The target is a serine/threonine-protein kinase from Passeriformes.

Target sequence: TLSSPFNPDAVPPARAEKPPLEQLYREGPLLGSGGFGSVYSGTRLADGAPVRDGNGALLPLELALLWMVSRPGSRGVVRLLDWFEVPEGFALVMERPERCQDLWYFLDERRFLTEPVARGLFRQVLEAVRHCSSCGVLHRDIKAENVLVDLATGEAKLIDFGCGREQDMPDELRPCPIGTPEYSPPEWILFGCYHGQPATIWSLGILLYELVCGHLPFHTKEDIVRGQLCFPARVSQGGDCQHLIRWCLCMDPTDRPSLEDLFEHSWLQEPCLTQETAEMDPCAQ

Starting binder sequence: GLKGVYPLMKTPERKRIMRELLELVENPKSSDREIIEKMIELVDVADPEERKSFGQALHAILQ

Modelled complex:
Amino acid sequence: TLSSPFNPDAVPPARAEKPPLEQLYREGPLLGSGGFGSVYSGTRLADGAPVRDGNGALLPLELALLWMVSRPGSRGVVRLLDWFEVPEGFALVMERPERCQDLWYFLDERRFLTEPVARGLFRQVLEAVRHCSSCGVLHRDIKAENVLVDLATGEAKLIDFGCGREQDMPDELRPCPIGTPEYSPPEWILFGCYHGQPATIWSLGILLYELVCGHLPFHTKEDIVRGQLCFPARVSQGGDCQHLIRWCLCMDPTDRPSLEDLFEHSWLQEPCLTQETAEMDPCAQ
Amino acid sequence: GLKGVYPLMKTPERKRIMRELLELVENPKSSDREIIEKMIELVDVADPEERKSFGQALHAILQ
């Protein structure tokens, strides 16, 4: 027979090597840099989809955690789409909304958010935190800078799950909060230790305060330990929003709400809560 | 730890993948790429309960 299944020149098909990053994605402008490494805007060549491209030192288990929150994903988490081994460690490719802005800049432009708008964004952050928790993952640095707002949809998405690792993190895997000092809980300041869930709830309280008041409640370690909160008149004295914030910011971590307590809180159940809190009119004076 | 995840795997195939991961992690010659690829393989086949247990174990190691 002229057709032979054996061909001495044939090599069994090698398993295809993944093409290098440069063949799949076009790198655009720098979006940010620091202790976490560098993050660039990018475009997927196959279909033009917008992405974020970051690199830095990353432990294999950190990449696995990111993969878990991305498969299946959640609308509230910026998904890990792809990863590549590179000389300095790993490059991670994340999804990116075409028109987006982090929540810090979003808030700065608007000075503060009305309670209905803040409620919409805060609920989405809570949903993202719940998604991560259901995957066994704790974000560890919740703050306005790590929440991305999709300007076309009003959706909020968590970012910066340790891509490039923050330089202000402990060198070892210690049970200490490392993130933004102004979001740090008092037990870290006083005792150098914390439990992950109560510390996360504290940071959510700081975030909510910042959204409705337009500034951080605490600036120094002394402020955090003192725990004194002042609210502008537009945040109702004795109202549900103040109550929720004060509960999250209890000095004793065991007195803080659980995540489910937050979802059930009356502020998040208020009759005027609308699906259209993304109307995006936060500059009501 | 990570070893505690092995008995939680519900199928022989998932137990095999988890055992291979443990062997890679314990071998000082294993590359980070090999470990990552095996972790992803486990995550992709695990059910939601198994994935949560694995995530908790990984997170505990990072603590």
């Amino acid at each position: 027979t002229l057709s032979s299944p054996f061909n001495p020149d044939a090599v069994p098909p090698a398993r295809a090597e993944k093409p290098p990053l440069e063949q799949l994605y076009r790198e655009g402008p720098l979006l940010g840099s620091g202790g976490f490494g560098s993050v660039y805007s990018g475009t997927r060549l196959a279909d033009g989809a917008p992405v974020r491209d970051g690199n830095g030192a990353l432990l294999p288990l950190e990449l696995a955690l990111l993969w878990m929150v991305s498969r299946p994903g959640s609308r509230g988490v910026v998904r890990l789409l792809d990863w590549f081994e590179v000389p300095e460690g790993f490059a991670l490719v994340m999804e990116r909304p075409e028109r987006c802005q982090d929540l810090w800049y979003f808030l700065d432009e608007r000075r503060f958010l009305t309670e209905p708008v803040a409620r919409g964004l805060f609920r989405q952050v809570l949903e993202a935190v719940r998604h991560c928790s259901s995957c066994g993952v704790l974000h560890r640095d919740i703050k306005a800078e790590n929440v991305l707002v999709d300007l076309a949809t009003g959706e909020a998405k968590l970012i910066d799950f340790g891509c490039g690792r923050e330089q202000d993190m402990p060198d070892e895997l210690r049970p200490c909060p490392i993130g933004t000092p102004e979001y740090s809980p008092p037990e870290w300041i006083l005792f150098g230790c914390y439990h992950g869930q109560p510390a996360t709830i504290w940071s959510l309280g700081i975030l909510l305060y910042e959204l409705v008041c337009g500034h951080l409640p605490f600036h120094t370690k002394e402020d955090i330990v003192r725990g004194q909160l002042c609210f502008p008149a537009r945040v109702s004295q004795g109202g549900d929003c103040q109550h929720l914030i004060r509960w999250c910011l209890c000095m004793d971590p065991t007195d803080r709400p659980s995540l489910e307590d937050l979802f059930e809180h009356s502020w998040l159940q208020e009759p005027c809560l609308t699906q259209e809190t993304a109307e995006m009119d936060p500059c009501a004076q | 730890g990570l070893k505690g995840v092995y008995p939680l795997m519900k199928t022989p195939e998932r137990k095999r993948i988890m055992r291979e991961l443990l062997e890679l992690v314990e071998n000082p010659k294993s590359s980070d790429r090999e470990i990552i690829e095996k972790m992803i393989e486990l995550v992709d086949v695990a059910d939601p309960e198994e994935r949560k247990s694995f995530g908790q174990a990984l997170h505990a190691i990072l603590q």

All structures and binding effects described here are predicted by computation rather than measured in the laboratory.

## Trial 1: L58I

L58I is predicted to render the binder less potent at binding the target. In the starting design, which serves as the template, L58 on helix 4 rests against target L61 and L65. Isoleucine branches closer to the backbone and may fit poorly here, but the variant has no reliable placement on the target to confirm this.

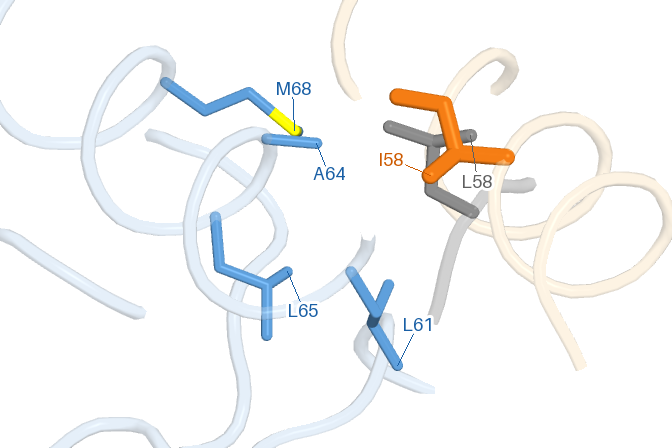
L58I beside target L61, A64, L65 and M68, with the old side chain gray, the new one orange and target residues blue. Here and below, any dashes link polar atoms that lie close in one sampled model; some don't hold up in repeat predictions, and the text doesn't count them.

## Trial 2: R51Q

Relative to the template, R51Q is expected to bind worse. Binder R51, on helix 4, hydrogen-bonds to the backbone of target M68 and R71. The shorter, neutral glutamine may not reach that backbone, although its contacts are uncertain.

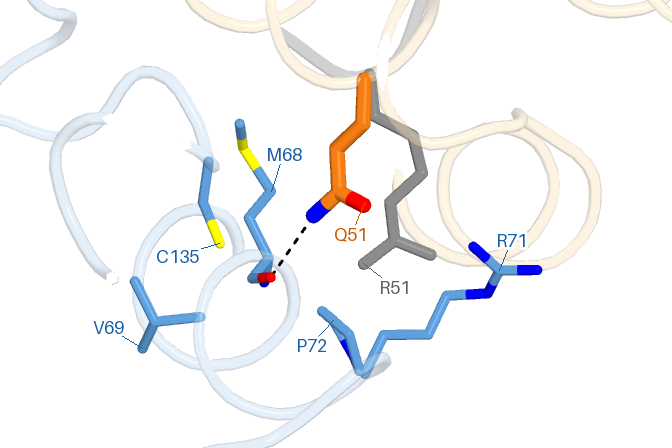
R51Q with target M68, R71, P72 and C135.

## Trial 3: D44E, L58I and Q63R

Once D44E, L58I and Q63R are made, the modelled interaction with the target is undermined. Binder D44, on helix 3, hydrogen-bonds to target W67, while the terminal Q63 only grazes target R174 and P175. The variant cannot be placed reliably. Because L58I is already unfavorable in this template, the other swaps cannot be judged.

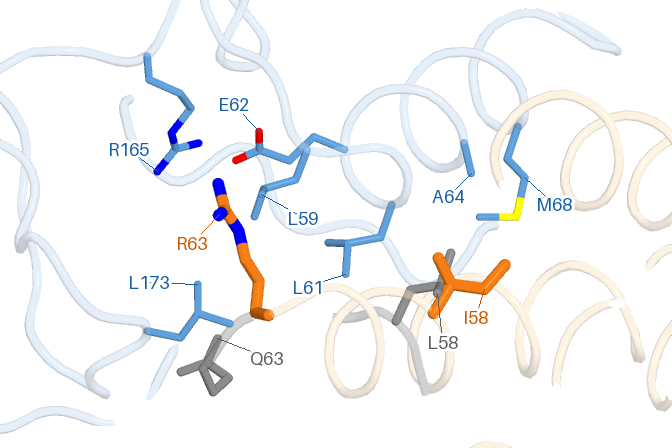
Q63R and L58I overlaid on the template's pose, near target L61, E62, M68 and L173.

## Trial 4: H59F

The H59F variant looks like a worse binder than the template in the predictions. Binder H59, on helix 4, lies against target loop residues L138 and R140. Phenylalanine's larger, nonpolar ring may suit this site poorly, though no dependable complex emerges to show how.

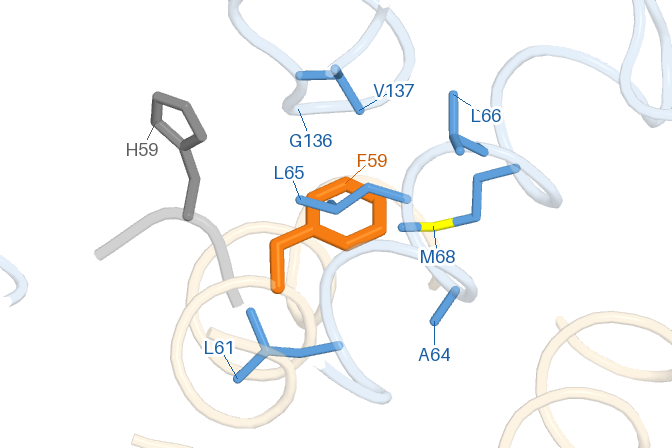
H59F overlaid on the template's pose, with target L65, M68, G136 and V137.

## Trial 5: I61M

I61M renders the binder neither more nor less potent in predicted binding. Both side chains contact target L61 from helix 4, suggesting that either hydrophobic shape serves. The template keeps I61.

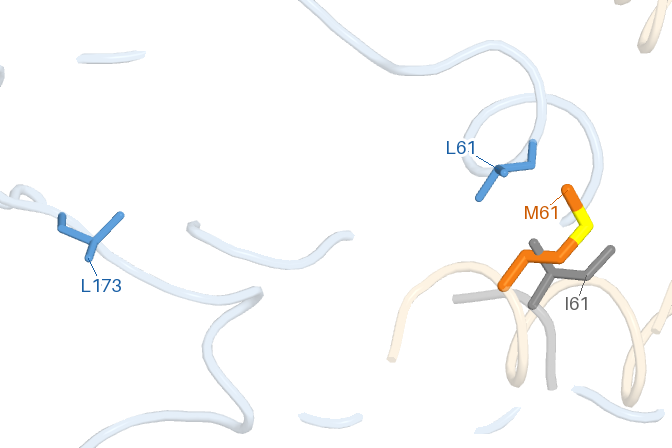
I61M with target L61 and L173.

## Trial 6: G55A

Relative to the template, G55A is predicted to bind better. Binder G55, on helix 4, only brushes target L65, M68, C135 and G136, whereas alanine sits against M68 and G136. Binder K52 gains contact with target G136 and binder H59 hydrogen-bonds to that residue's backbone, while binder R51 loses its bond to target M68. The added methyl plausibly fills a small gap and steadies the helix. G55A enters the template.

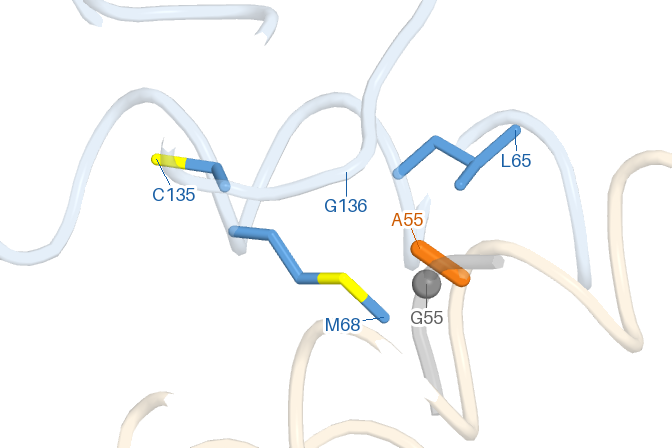
G55A with target L65, M68, C135 and G136.

## Trial 7: I36L and H59Q

Once I36L and H59Q are made, the computed interaction is severely undermined. Binder I36, on helix 3, contacts a hydrophobic patch of target P60, L63, W83 and F90. Binder H59 meets target L65, V137 and L138 and hydrogen-bonds to the backbone of G136 and L138. Either swap could disturb its site, and the variant's uncertain placement leaves the cause open.

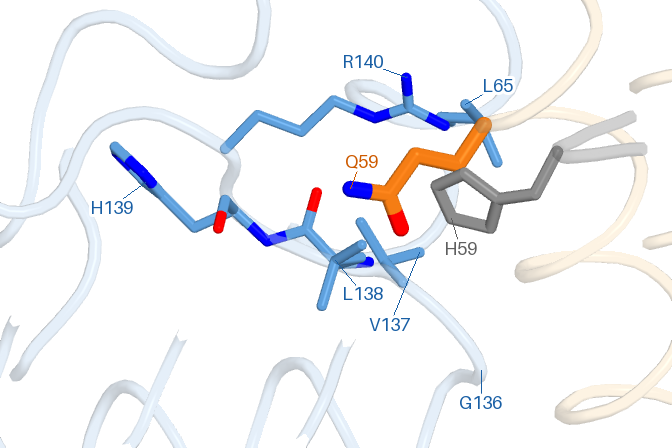
H59Q overlaid on the template's pose, with target L65, G136, V137 and L138.

## Trial 8: K52I

As modelled, the K52I variant looks like a worse binder than the template. Binder K52, on helix 4, leans on target loop residue G136. A flexible, charged side chain may suit this position better in the current template, but isoleucine's contacts cannot be assigned with confidence.

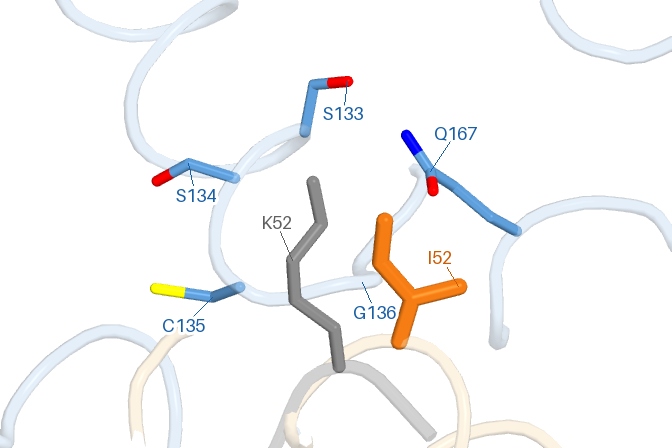
K52I with target S134, C135, G136 and Q167.

## Trial 9: I40A and L62R

I40A and L62R together are predicted to render the binder less potent. Binder I40, on helix 3, contacts target L63, W67 and W83, and binder L62, on helix 4, contacts target L61 and E62. The variant has no well-defined binding position. Both swaps remove a large hydrophobic side chain, so either could be responsible.

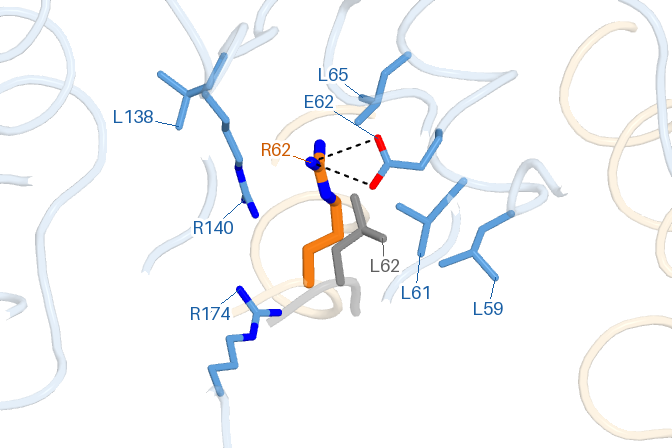
L62R with target L61, E62, L65 and R140.

## Trial 10: R33K

Relative to the template, R33K is expected to bind far worse. Binder R33, on helix 3, lies against target E85, its salt-bridge partner in the starting design. Lysine keeps the charge, yet yields no reliable complex. Arginine's reach or broad guanidinium group may matter, though the contacts do not explain so large a loss.

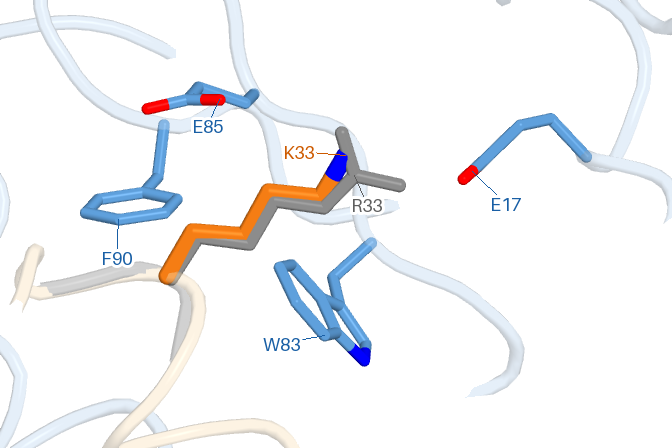
R33K with target E17, W83, E85 and F90.

## Trial 11: M39S and K52I

Once M39S and K52I are made, the predicted interaction is strengthened. Binder M39, on helix 3, contacts target P60, L61 and A64, whereas serine only skims A64. Binder I52 keeps the contact with target G136. The binder shifts, bringing its R51 against target M68, P72 and C135. Binder F54 and A55 lose contact with target M68, and binder L58 with target L61.

This variant differs from that of trial 8 only by M39S, so serine accounts for the gain when I52 is present. The smaller residue may let the helices settle differently. Both swaps enter the template.

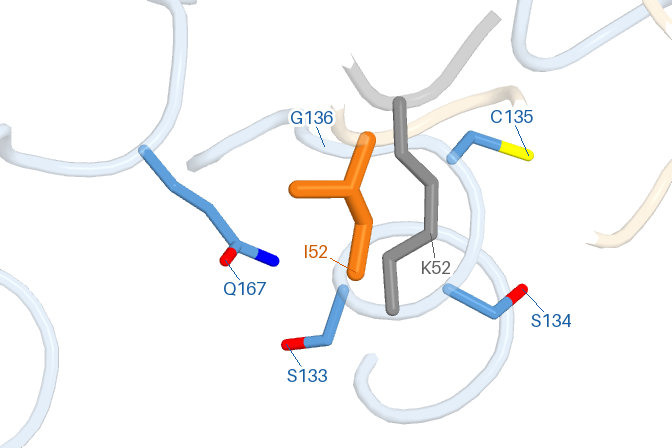
K52I with target S133, S134, C135 and G136.

## Trial 12: I36A, I40M and I52K

The variant with I36A, I40M and I52K looks like a better binder than the template in the predictions. Binder A36 retains contact with target P60, W83 and F90 but gives up L63. Binder M40 reaches that leucine while keeping target W67 and W83, and the restored binder K52 meets target S134 and G136.

The binder shifts again: its I35, D44 and F54 come against target L61, W67 and M68, respectively, while its R51 loses the packing gained in trial 11. A small residue at 36 and a long one at 40, a helical turn apart, may complement each other, but no swap is isolated. All three are carried forward.

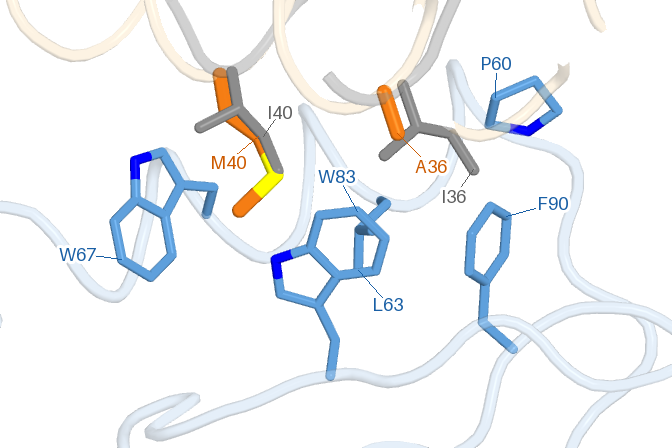
I36A and I40M with target P60, L63, W67, W83 and F90.

## Trial 13: M40I and L62A

M40I and L62A are computed to render the binder less potent. Binder I40 keeps methionine's partners and adds target A64. Binder A62 loses target E62 and scarcely reaches target L61, and a salt bridge between binder D44 and target R71 disappears. These losses may explain the decline, although the two swaps cannot be separated.

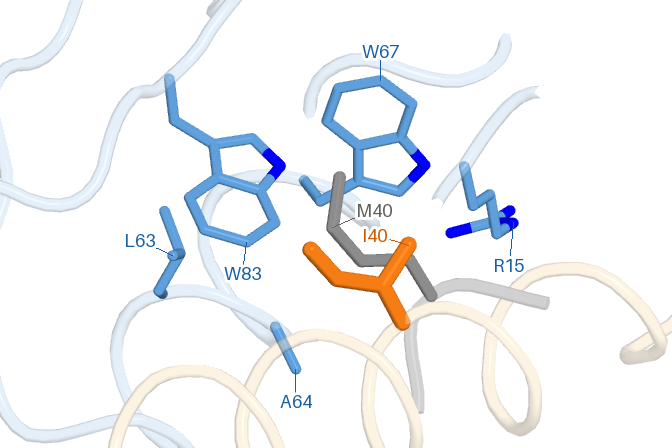
M40I with target L63, A64, W67 and W83.

## Trial 14: L58I

Relative to the template, L58I is predicted to bind better. Like leucine, binder I58 contacts target L61 and L65. Elsewhere, binder I35 and D44 lose their packing against target L61 and W67, respectively, so the contacts do not explain the gain. The same swap is unfavorable in trial 1, suggesting that the intervening changes alter which shape fits. L58I joins the template.

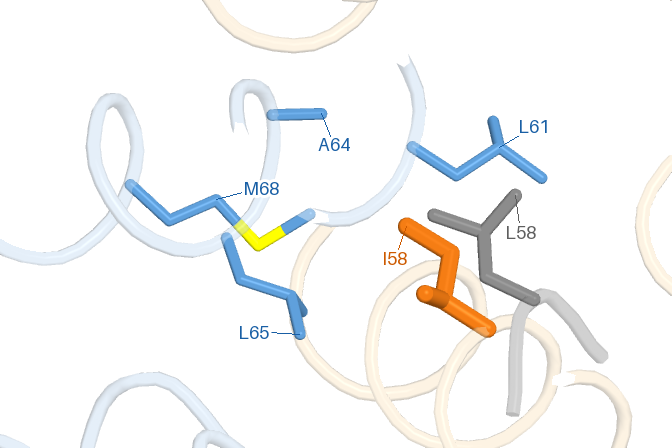
L58I with target L61, A64, L65 and M68.

## Trial 15: L2K

Once L2K is made, the modelled interaction is greatly undermined. Binder L2, on helix 1, makes only glancing contact with target L61, yet the variant cannot be positioned with confidence. A charge here might disturb the binder's own packing or sit poorly beside that target leucine.

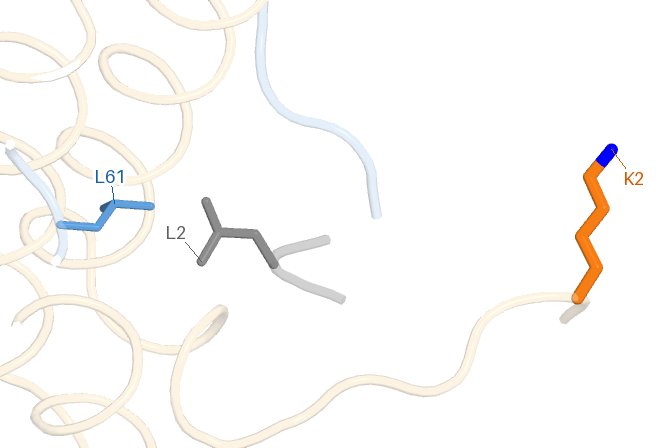
L2K overlaid on the template's pose, near target L61.

## Trial 16: H59M

As modelled, the H59M variant looks like neither a better nor a worse binder than the template. Binder H59 contacts target V137 and L138 and hydrogen-bonds to the L138 backbone, whereas methionine rests on target R140. The hydrogen bond therefore appears replaceable in this setting. The template keeps H59.

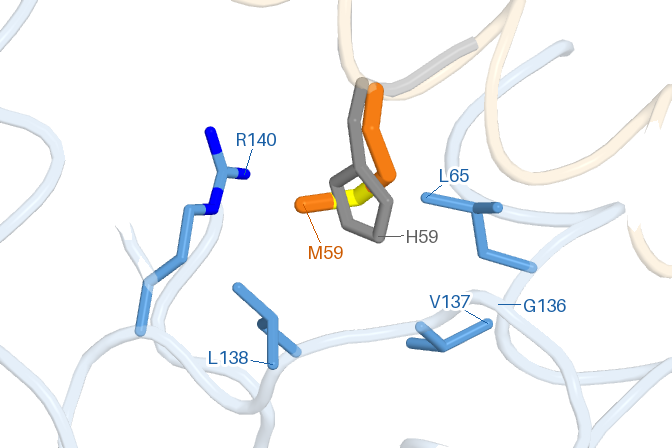
H59M with target V137, L138 and R140.

## Trial 17: E20F

E20F is predicted to render the binder far less potent. Binder E20, on helix 2, has no consistent contact with the target, and the variant gives no dependable complex. The contacts offer no explanation, though replacing a charge with an aromatic ring could affect the fold or encourage competing orientations.

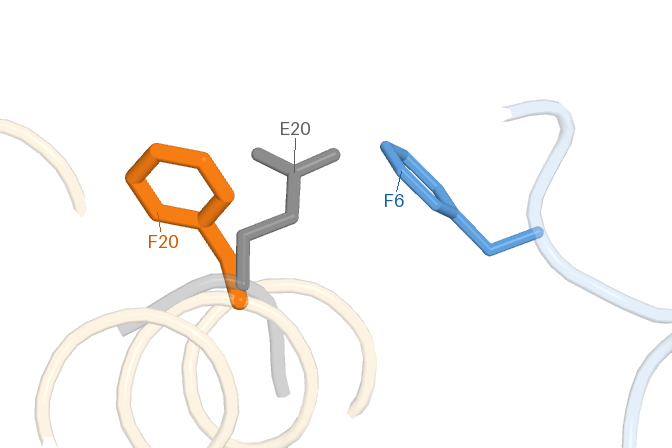
E20F overlaid on the template's pose, with target F6.

## Final design

The best design is the template from trial 14. It carries I36A, M39S, I40M, G55A and L58I, and is predicted to bind far better than the starting design.

Final binder sequence: GLKGVYPLMKTPERKRIMRELLELVENPKSSDREIAEKSMELVDVADPEERKSFAQAIHAILQ

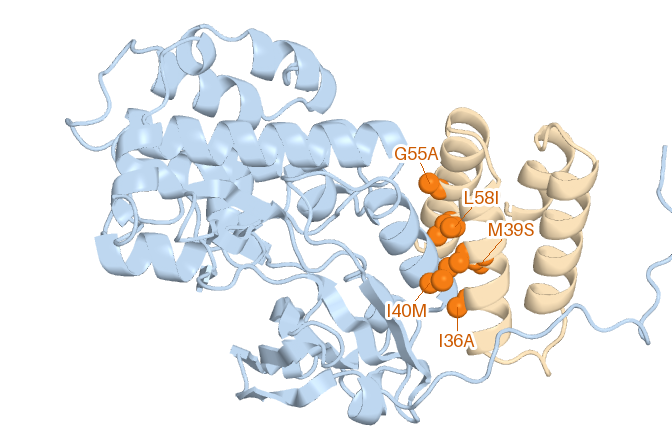
The final complex, with the target pale blue, the binder pale orange and side chains that differ from the start as orange spheres.

The predictions favor an interface carried by binder helices 3 and 4. On helix 3, a small A36 and a long, hydrophobic M40 together cover target P60, L63, W67, W83 and F90, accompanied by a small serine at binder position 39. Arginine is preferred at binder position 33, against target W83 and E85. Binder D32, I35, E37 and V43 extend this face, and binder D44 hydrogen-bonds to target W67.

On helix 4, the predictions favor arginine at 51 to reach the backbone of target R71, and alanine at 55 against target M68 and G136. Hydrophobic binder F54, I58 and L62 follow the target helix from L61 to M68, with the preferred shape at 58 depending on the rest of the design. Binder K52 and H59 meet the target stretch from C135 to L138, and methionine is tolerated at binder positions 59 and 61 in the templates tested.

The predictions disfavor lysine at binder position 33, glutamine at 51 and phenylalanine at 59, as well as the tested pairs that replace L62. They also weigh heavily against lysine at 2 and phenylalanine at 20, even though these positions have little or no contact with the target.